Reshaping a minibinder for a helix-turn-helix regulator

The starting design is a 79-residue minibinder that lays its two helices against a helix-turn-helix transcriptional regulator from Bacillales, possibly just one domain of that protein. All structures here are predictions, and each swap's effect on binding is computed from them, not measured.

Target sequence: MIKREHTPLEKLYSHLEEESPGKRIRKARLDKNLYLYELAELAGLTPEEISHIERGFVKIPKPKTVKKLAKVLSKPIWYLGCYDKLPEKTIGQKLKKARLYHAHTLSDAAKYLGVNERSIRNWEKDARKPLPDNLKKLEKYFGVLK

Starting binder: MDIEEALEKLYKMAKFAYKNVNTASKIVDKLIKEKGLSSKEIKELLEKVFRVLDSAEYMLEEAKELIKVLLEELEEEEE

Predicted structure:
């Protein structure tokens, strides 16, 4: 007996979707009464990109993609990306969370903070601690989390 | 709900689904014809096939929902 109501990949992702970017994006899209194709046109994305996010094939959408969707769906970037669920116990965790709240790539954050990209990467991994001057810059950057 | 606009959306949805099924067909044809593909390469191609077929199915579900809305509106106009 073959059941065709579920795909193997759909079954694998169903448990994970309670608080996923795909679920939040789908809900926001449906609340605006938008078909998948319409959201794609408005956001400057392809229907494939949105389908892959909503269906859970892409667990963590790129910051630029989340920013485009947030503008069309009238939702905060952190909400659609589920960035509010990220840990902030270490400086590295807090930096990554703040960076994603800003919708920054590593390069964007480096430019914004006036440091090189390698420094951002090392701090986010907790591989090195920022020196006091850089800590002051990071504290201002963390203000987005409030 | 403009009927002409809805029909144009249905056409675009159907074309999208067709494009994705056609892509899946081409990838499966490659899997059948090429010898020497590693297990890793086969897995990657099958995952792509699955994703494009899933996207086609997802779009077709929306198309069917739009059709249901249109049919309900046409039934109301008969009164």
């Amino acid at each position: 007996m073959i059941k065709r109501e579920h795909t193997p990949l759909e079954k694998l992702y169903s448990h994970l979707e309670e608080e996923s970017p795909g679920k939040r994006i789908r809900k926001a899209r449906l609340d605006k009464n938008l078909y998948l194709y319409e959201l794609a046109e408005l956001a400057g994305l392809t229907p494939e990109e949105i389908s892959h996010i909503e269906r859970g094939f892409v667990k963590i959408p790129k910051p630029k993609t989340v920013k485009k969707l947030a503008k069309v769906l009238s939702k905060p970037i952190w909400y659609l990306g589920c960035y509010d669920k990220l840990p902030e116990k270490t400086i590295g965790q807090k930096l990554k969370k703040a960076r994603l709240y800003h919708a920054h790539t590593l390069s964007d954050a480096a430019k914004y903070l006036g440091v090189n990209e390698r420094s951002i990467r090392n701090w986010e991994k907790d591989a090195r601690k920022p020196l006091p001057d850089n800590l002051k810059k990071l504290e201002k950057y963390f203000g987005v989390l409030k | 709900m403009d009927i002409e606009e809805a029909l144009e959306k249905l056409y675009k949805m159907a074309k999208f689904a067709y494009k994705n099924v056609n892509t899946a067909s081409k990838i499966v044809d490659k899997l059948i014809k090429e010898k020497g593909l590693s297990s890793k390469e086969i897995k990657e191609l099958l995952e792509k096939v699955f994703r494009v077929l899933d996207s086609a199915e997802y779009m077709l579900e929306e198309a069917k929902e739009l059709i249901k809305v249109l049919l309900e509106e046409l039934e109301e106009e008969e009164e």

On the binder's first helix, Lys9 and Lys12 form salt bridges with target Glu38 and Glu41, while Met13 rests on target Tyr35 and Phe16 on target Pro47 and Glu48. On the second, Asp54 pairs with target Arg55, Glu62 pairs with target Arg29, and Tyr58 hydrogen-bonds to target Arg26 and Glu54. Each design below makes swaps in the parent sequence, meaning the best binder so far.

1. With serine in place of Asn20, isoleucine in place of Arg51 and asparagine in place of Asp54, the design ranks better. The binder shifts, Ser20 hydrogen-bonds to target Glu48, and position 51 leaves target Phe57 for target Glu48 and His52. Asn54 holds target Arg55 by hydrogen bonding instead of a salt bridge. No swap can be credited alone, and all three enter the parent sequence.

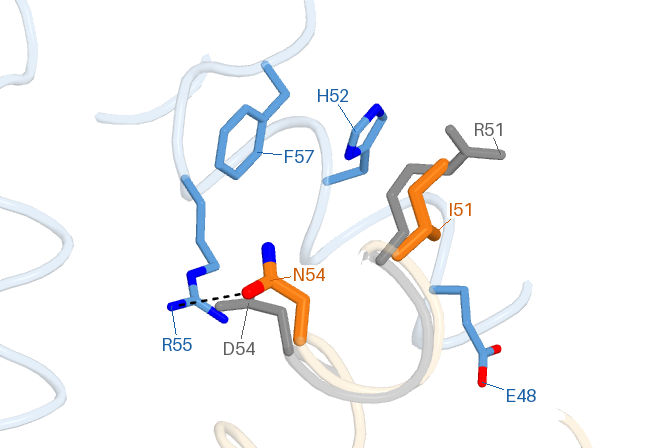
Asn54 and Ile51 (new side chains orange, old gray) near target Glu48, His52, Arg55 and Phe57 (blue), with the old binder laid onto the new pose. Each close-up shows one of several predicted models, with close polar atoms joined by dashes; the text follows the consensus of the predictions, so the two can differ.

2. Valine in place of Lys12, histidine in place of Ser55 and tryptophan in place of Tyr58 send computed binding sharply down. The model cannot place this binder reliably. Larger rings may crowd the second helix's contact face, where Ser55 meets target Glu48 and Tyr58 makes polar contacts.

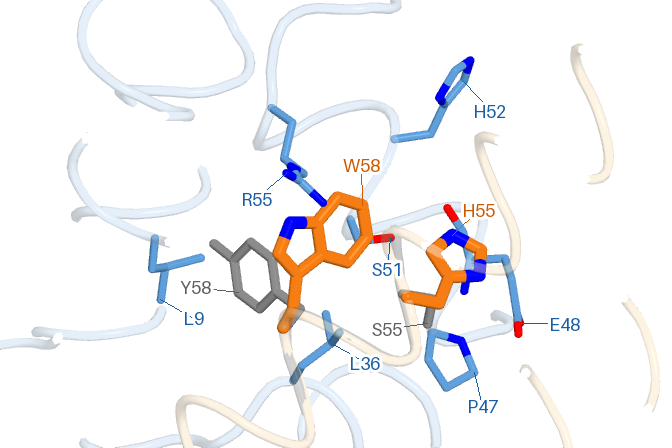
Trp58 and His55 overlaid on the parent's pose, near target Leu36, Glu48 and Ser51.

3. Lysine in place of Asn54 and asparagine in place of Lys68 are predicted to be strongly deleterious. No dependable pose emerges. Lys68 has no lasting target contact, so suspicion falls on Lys54, which would put a positive charge beside target Arg55.

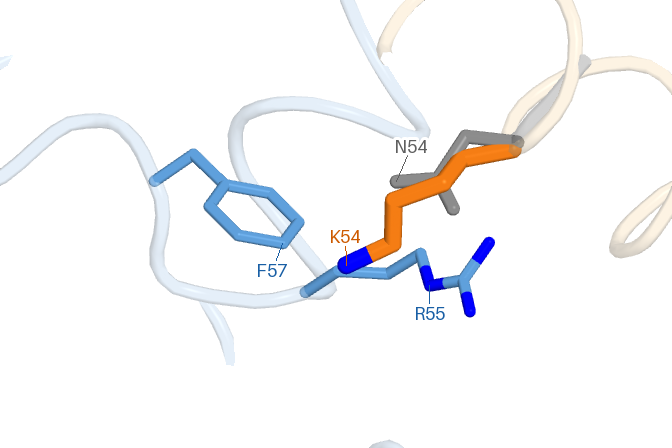
Lys54 overlaid on the parent's pose, near target Arg55 and Phe57.

4. With asparagine in place of Ser55, tryptophan in place of Tyr58 and isoleucine in place of Glu62, the design ranks far worse. Its placement is uncertain. Isoleucine cannot reproduce Glu62's salt bridge to target Arg29 or its hydrogen bond to the backbone of target Leu36, though added bulk at 55 and 58 could also matter.

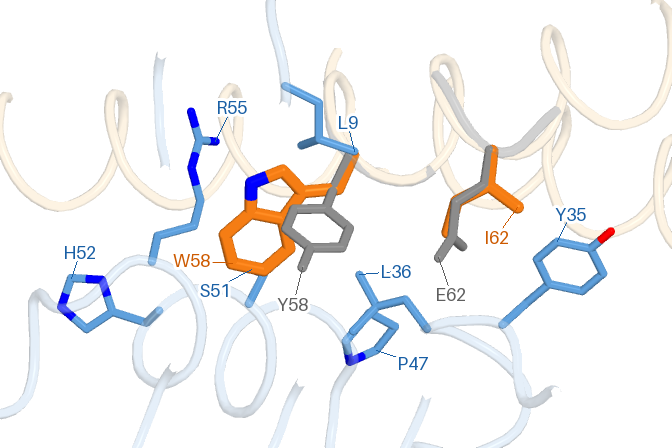
Trp58 and Ile62 overlaid on the parent's pose, near target Tyr35, Leu36 and Arg55.

5. Given aspartate in place of Asn54, lysine in place of Tyr58 and arginine in place of Lys68, predicted affinity decreases steeply. There is no trustworthy pose. The starting design accommodates Asp54, so a likelier cause is Lys58 being repelled by target Arg26, Arg29 and Arg55, all neighbors of the old tyrosine.

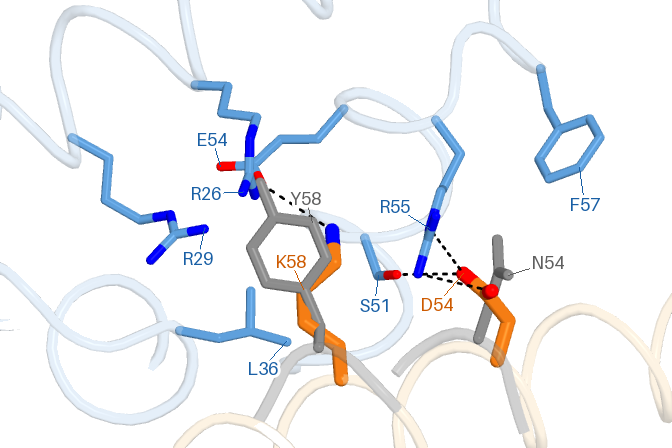
Lys58 and Asp54 with target Arg26, Arg29, Glu54 and Arg55.

6. Serine in place of Val52 and alanine in place of Ser55 are predicted to be beneficial. Ala55 keeps the contact with target Glu48, while Ser52 only grazes it. Alanine favors helices and may suit this close approach, but the contacts show no clear cause. Both swaps join the parent sequence.

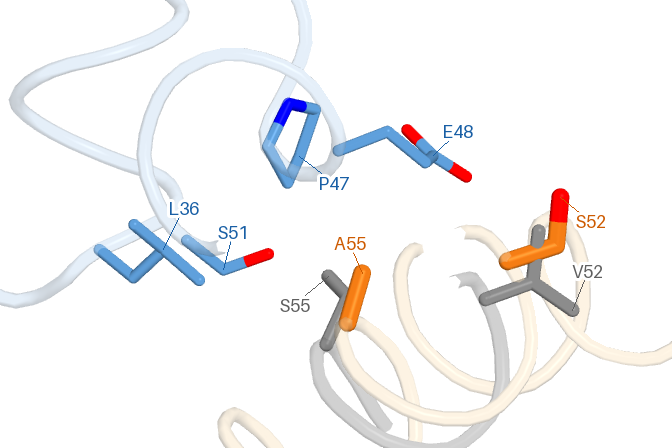
Ala55 and Ser52 with target Leu36, Pro47, Glu48 and Ser51.

7. A design with tyrosine in place of Lys9 and phenylalanine in place of Tyr58 is predicted to bind far worse. It finds no convincing position on the target. The swaps remove the charge that pairs with target Glu38 and the hydroxyl that bonds to target Tyr13, Arg26, Arg29 and Glu54. Either loss could contribute.

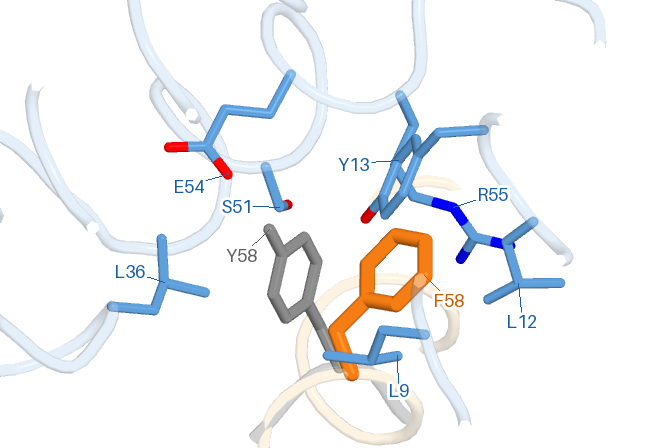
Phe58 overlaid on the parent's pose, near target Tyr13, Leu36, Glu54 and Arg55.

8. Asparagine in place of Ser52 and isoleucine in place of Met59 leave computed binding about the same. Position 52 still just brushes target Glu48. Ile59 keeps target Pro47 but lets go of target Leu36, suggesting some freedom in this hydrophobic side chain's shape. Neither swap is kept.

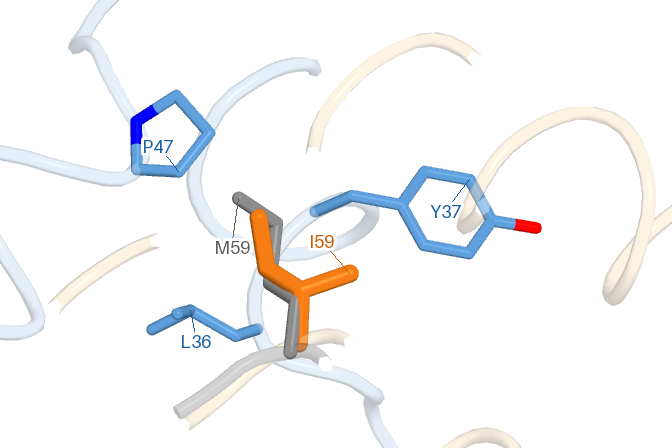
Ile59 with target Leu36, Tyr37 and Pro47.

9. With phenylalanine in place of Met13 and lysine in place of Glu65, the design ranks far worse. The pose is unresolved. A rigid ring may fit target Tyr35 and Tyr37 less well than flexible methionine, or the charge reversal may hurt, although Glu65 only skims target Thr7 and Leu9.

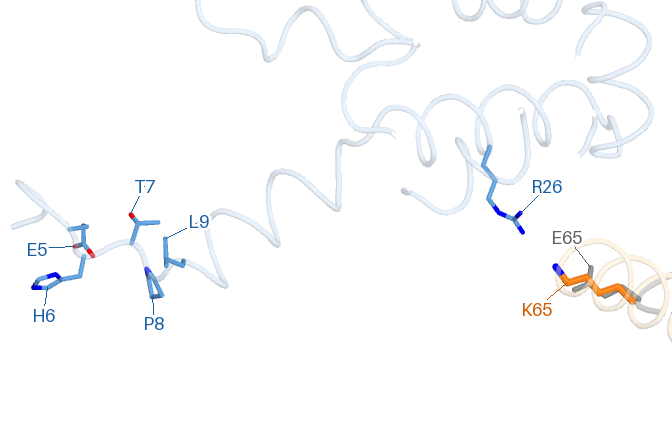
Lys65 with target Thr7, Leu9 and Arg26.

10. Lysine in place of Phe16, methionine in place of Ser20 and threonine in place of Tyr58 are predicted to be neutral together. Lys16 gains a salt bridge to target Glu41, and Met20 trades a hydrogen bond for packing against target Pro47 and Glu48. Thr58 loses the tyrosine's network but touches target Leu36 and hydrogen-bonds to target Arg55. Gains may offset losses, or the ring may be dispensable. The parent sequence stays.

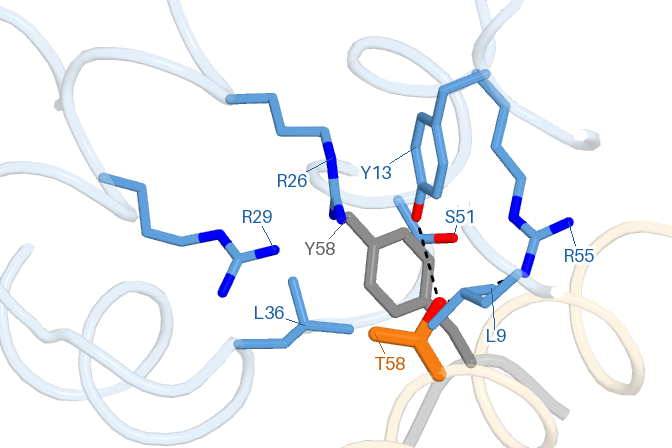
Thr58 with target Arg26, Arg29, Leu36 and Arg55.

11. With alanine in place of Lys12, isoleucine in place of Leu66 and glycine in place of Glu73, computed binding goes down. Ala12 still meets target Tyr37 and Ile66 sits more firmly on target Tyr35, while Tyr58 loses target Leu9. These small changes explain little. Glycine may weaken the helix, or the charge at 12 may be missed.

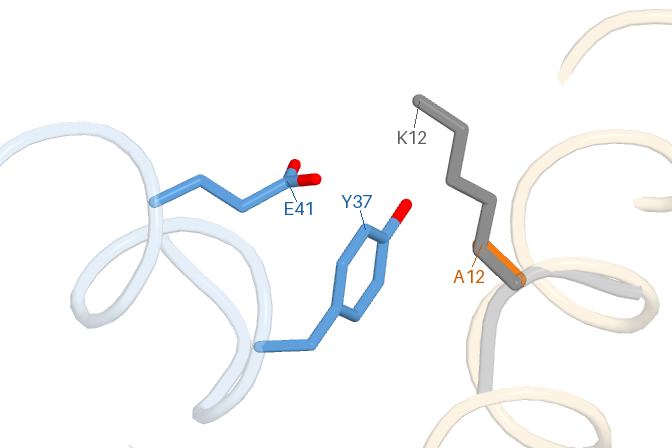
Ala12 with target Tyr37 and Glu41.

12. With tyrosine in place of Phe16 and aspartate in place of Tyr58, predicted affinity increases. Tyr16 keeps the ring's contacts and adds a hydrogen bond to target Glu41. Asp58 exchanges the tyrosine's broad network for a hydrogen bond to target Ser51 and a salt bridge with target Arg55, plausibly a better match for this arginine-rich patch. Both swaps pass into the parent sequence.

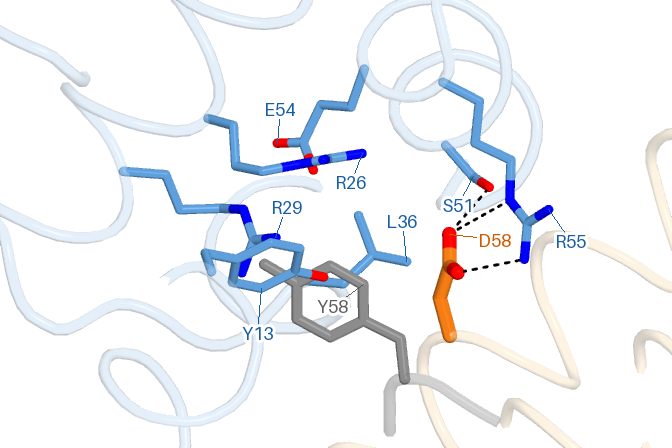
Asp58 with target Arg26, Arg29, Ser51 and Arg55.

13. Tyrosine in place of Asp58 and isoleucine in place of Val69 make the design rank worse. The pose shifts, and Tyr58 again bonds to target Arg26, Arg29 and Glu54, but this position's salt bridge is gone. Ile69 also loses a faint contact with target Ile2 and Lys3. A wider web of contacts need not be a better one.

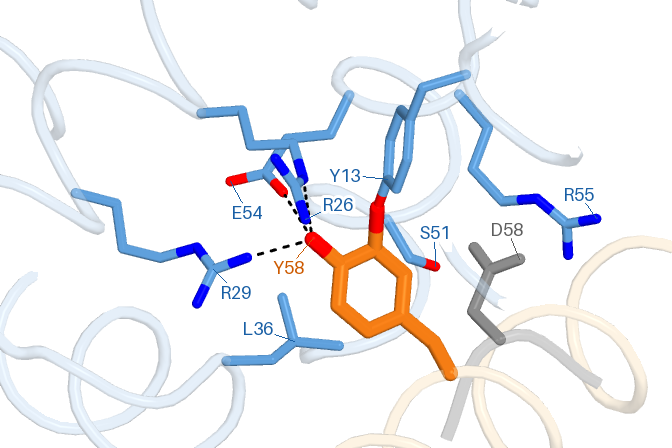
Tyr58 with target Arg26, Arg29, Glu54 and Arg55.

14. Asparagine in place of Met13 and lysine in place of Glu76 leave predicted affinity essentially unchanged. Asn13 keeps target Tyr37 and gives up target Tyr35, apparently at little cost. Position 76 makes no stable contact either way, and the swaps are dropped.

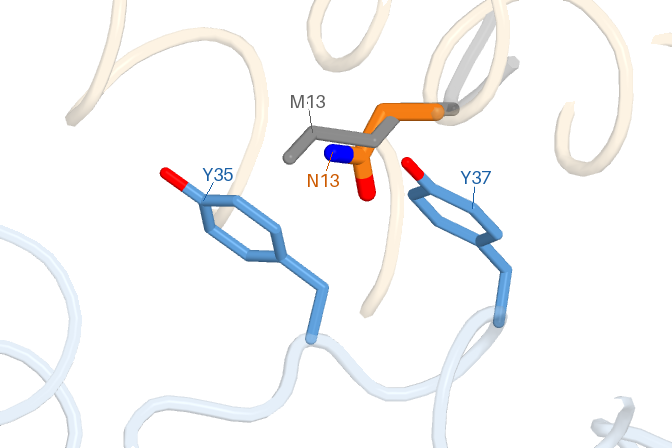
Asn13 with target Tyr35 and Tyr37.

15. With alanine in place of Asp2 and phenylalanine in place of Glu77, the design ranks about level. The pose moves, but both positions lie near the binder's ends and neither engages the target consistently, before or after. The parent sequence stands.

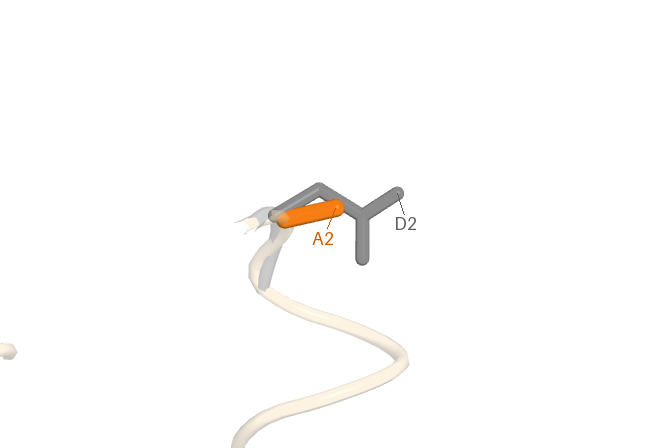
Ala2, with the old binder laid onto the new pose and no target residue close enough to draw.

16. Aspartate in place of Ile3 and lysine in place of Glu57 are predicted to be neutral. Position 3 stays off the interface. Lys57 turns a salt bridge with target Arg55 into a meeting of like charges, and Asn54 loses its backbone hydrogen bond to that arginine. The contacts do not explain this tolerance, and neither swap is carried forward.

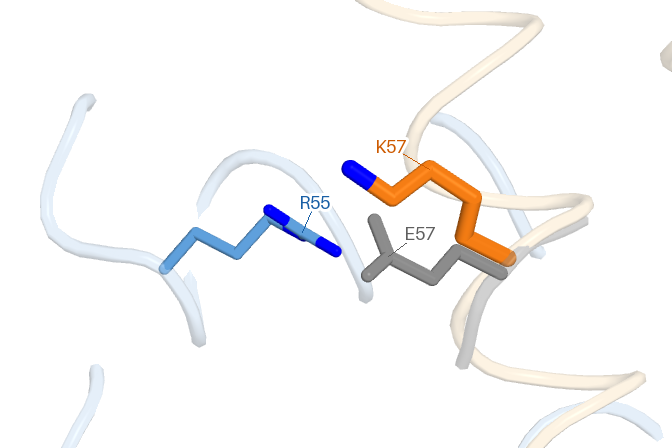
Lys57 with target Arg55.

17. Carrying isoleucine in place of Met13 and tyrosine in place of Asp58, the design is predicted to bind worse. Ile13 preserves the contacts with target Tyr35 and Tyr37. Tyr58 bonds to target Arg26 and Glu54 but cannot form a salt bridge with target Arg55. Together with design 13, this suggests a preference for aspartate, although neither design changes it alone.

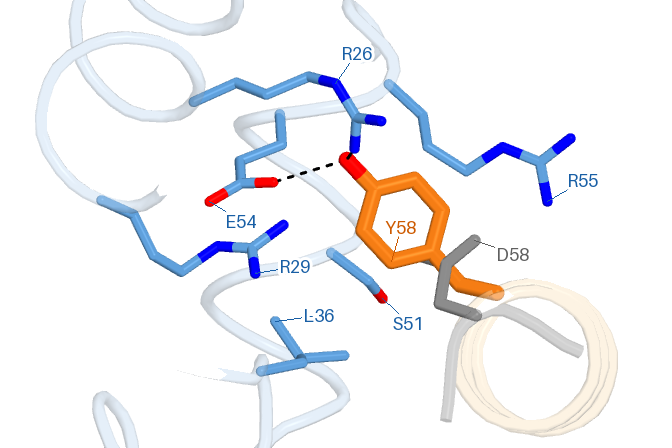
Tyr58 with target Arg26, Leu36, Glu54 and Arg55.

18. With arginine in place of Lys12 and alanine in place of Leu66, computed binding holds steady. Arg12 does the lysine's job, lying against target Tyr37 and pairing with target Glu41. Ala66 hardly reaches target Tyr35, so the leucine's contact there seems minor. The parent sequence is retained.

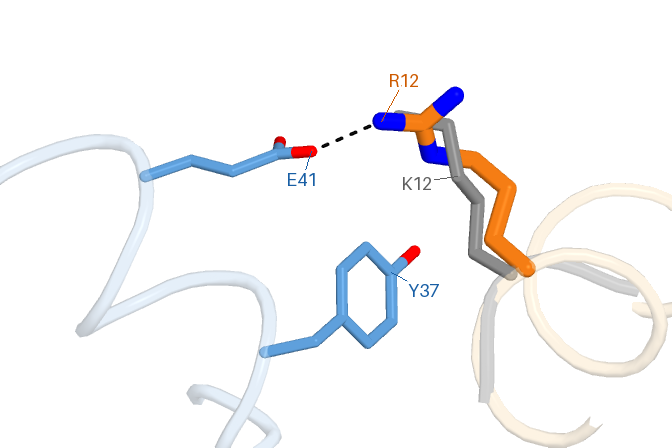
Arg12 with target Tyr37 and Glu41, the old binder laid onto the new pose.

19. Phenylalanine in place of Tyr16, lysine in place of Glu62 and aspartate in place of Glu73 are predicted to be strongly deleterious. No reliable complex results. Earlier parents accommodate Phe16, and Glu73 only brushes target Met1 and Ile2, so the likeliest cause is Lys62 repelling target Arg29.

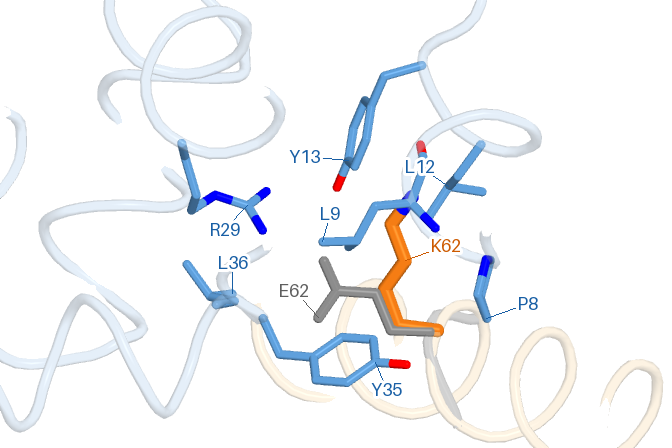
Lys62 overlaid on the parent's pose, near target Arg29, Tyr35 and Leu36.

The best overall is design 12, which ranks far better than the start and has a confidently predicted interface. It carries Tyr16, Ser20, Ile51, Ser52, Asn54, Ala55 and Asp58.

Final binder: MDIEEALEKLYKMAKYAYKSVNTASKIVDKLIKEKGLSSKEIKELLEKVFISLNAAEDMLEEAKELIKVLLEELEEEEE

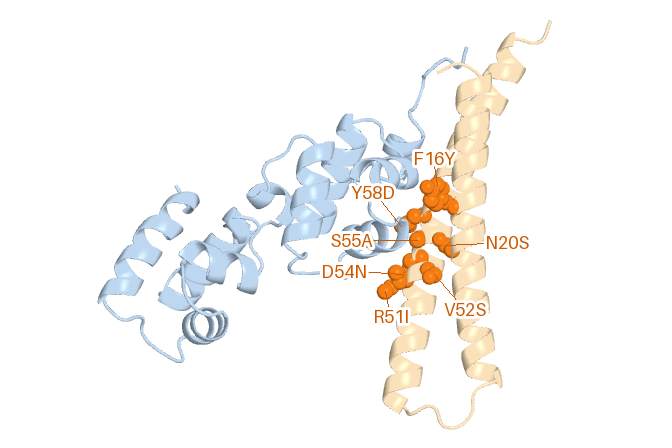
The final complex, with the target pale blue, the binder pale orange and side chains that differ from the start as orange spheres.

On the binder's second helix, the predictions favor acids facing the target's arginines: Asp58 for target Arg55, and Glu62 for target Arg29 and the nearby backbone. Alongside them go a hydrogen-bonding Asn54, a small Ala55 and hydrophobic side chains at 51 and 59. On the first helix, they favor positive charges at 9 and 12 for target Glu38 and Glu41, a nonaromatic side chain at 13 against target Tyr37, and hydroxyls at 16 and 20 for target Glu41 and Glu48.

The predictions argue against lysine at binder positions 54, 58 and 62, and against extra bulk at 55 together with tryptophan at 58. Position 57 and the chain's ends appear forgiving. Because the swaps come in groups, each of these single-position preferences is an inference.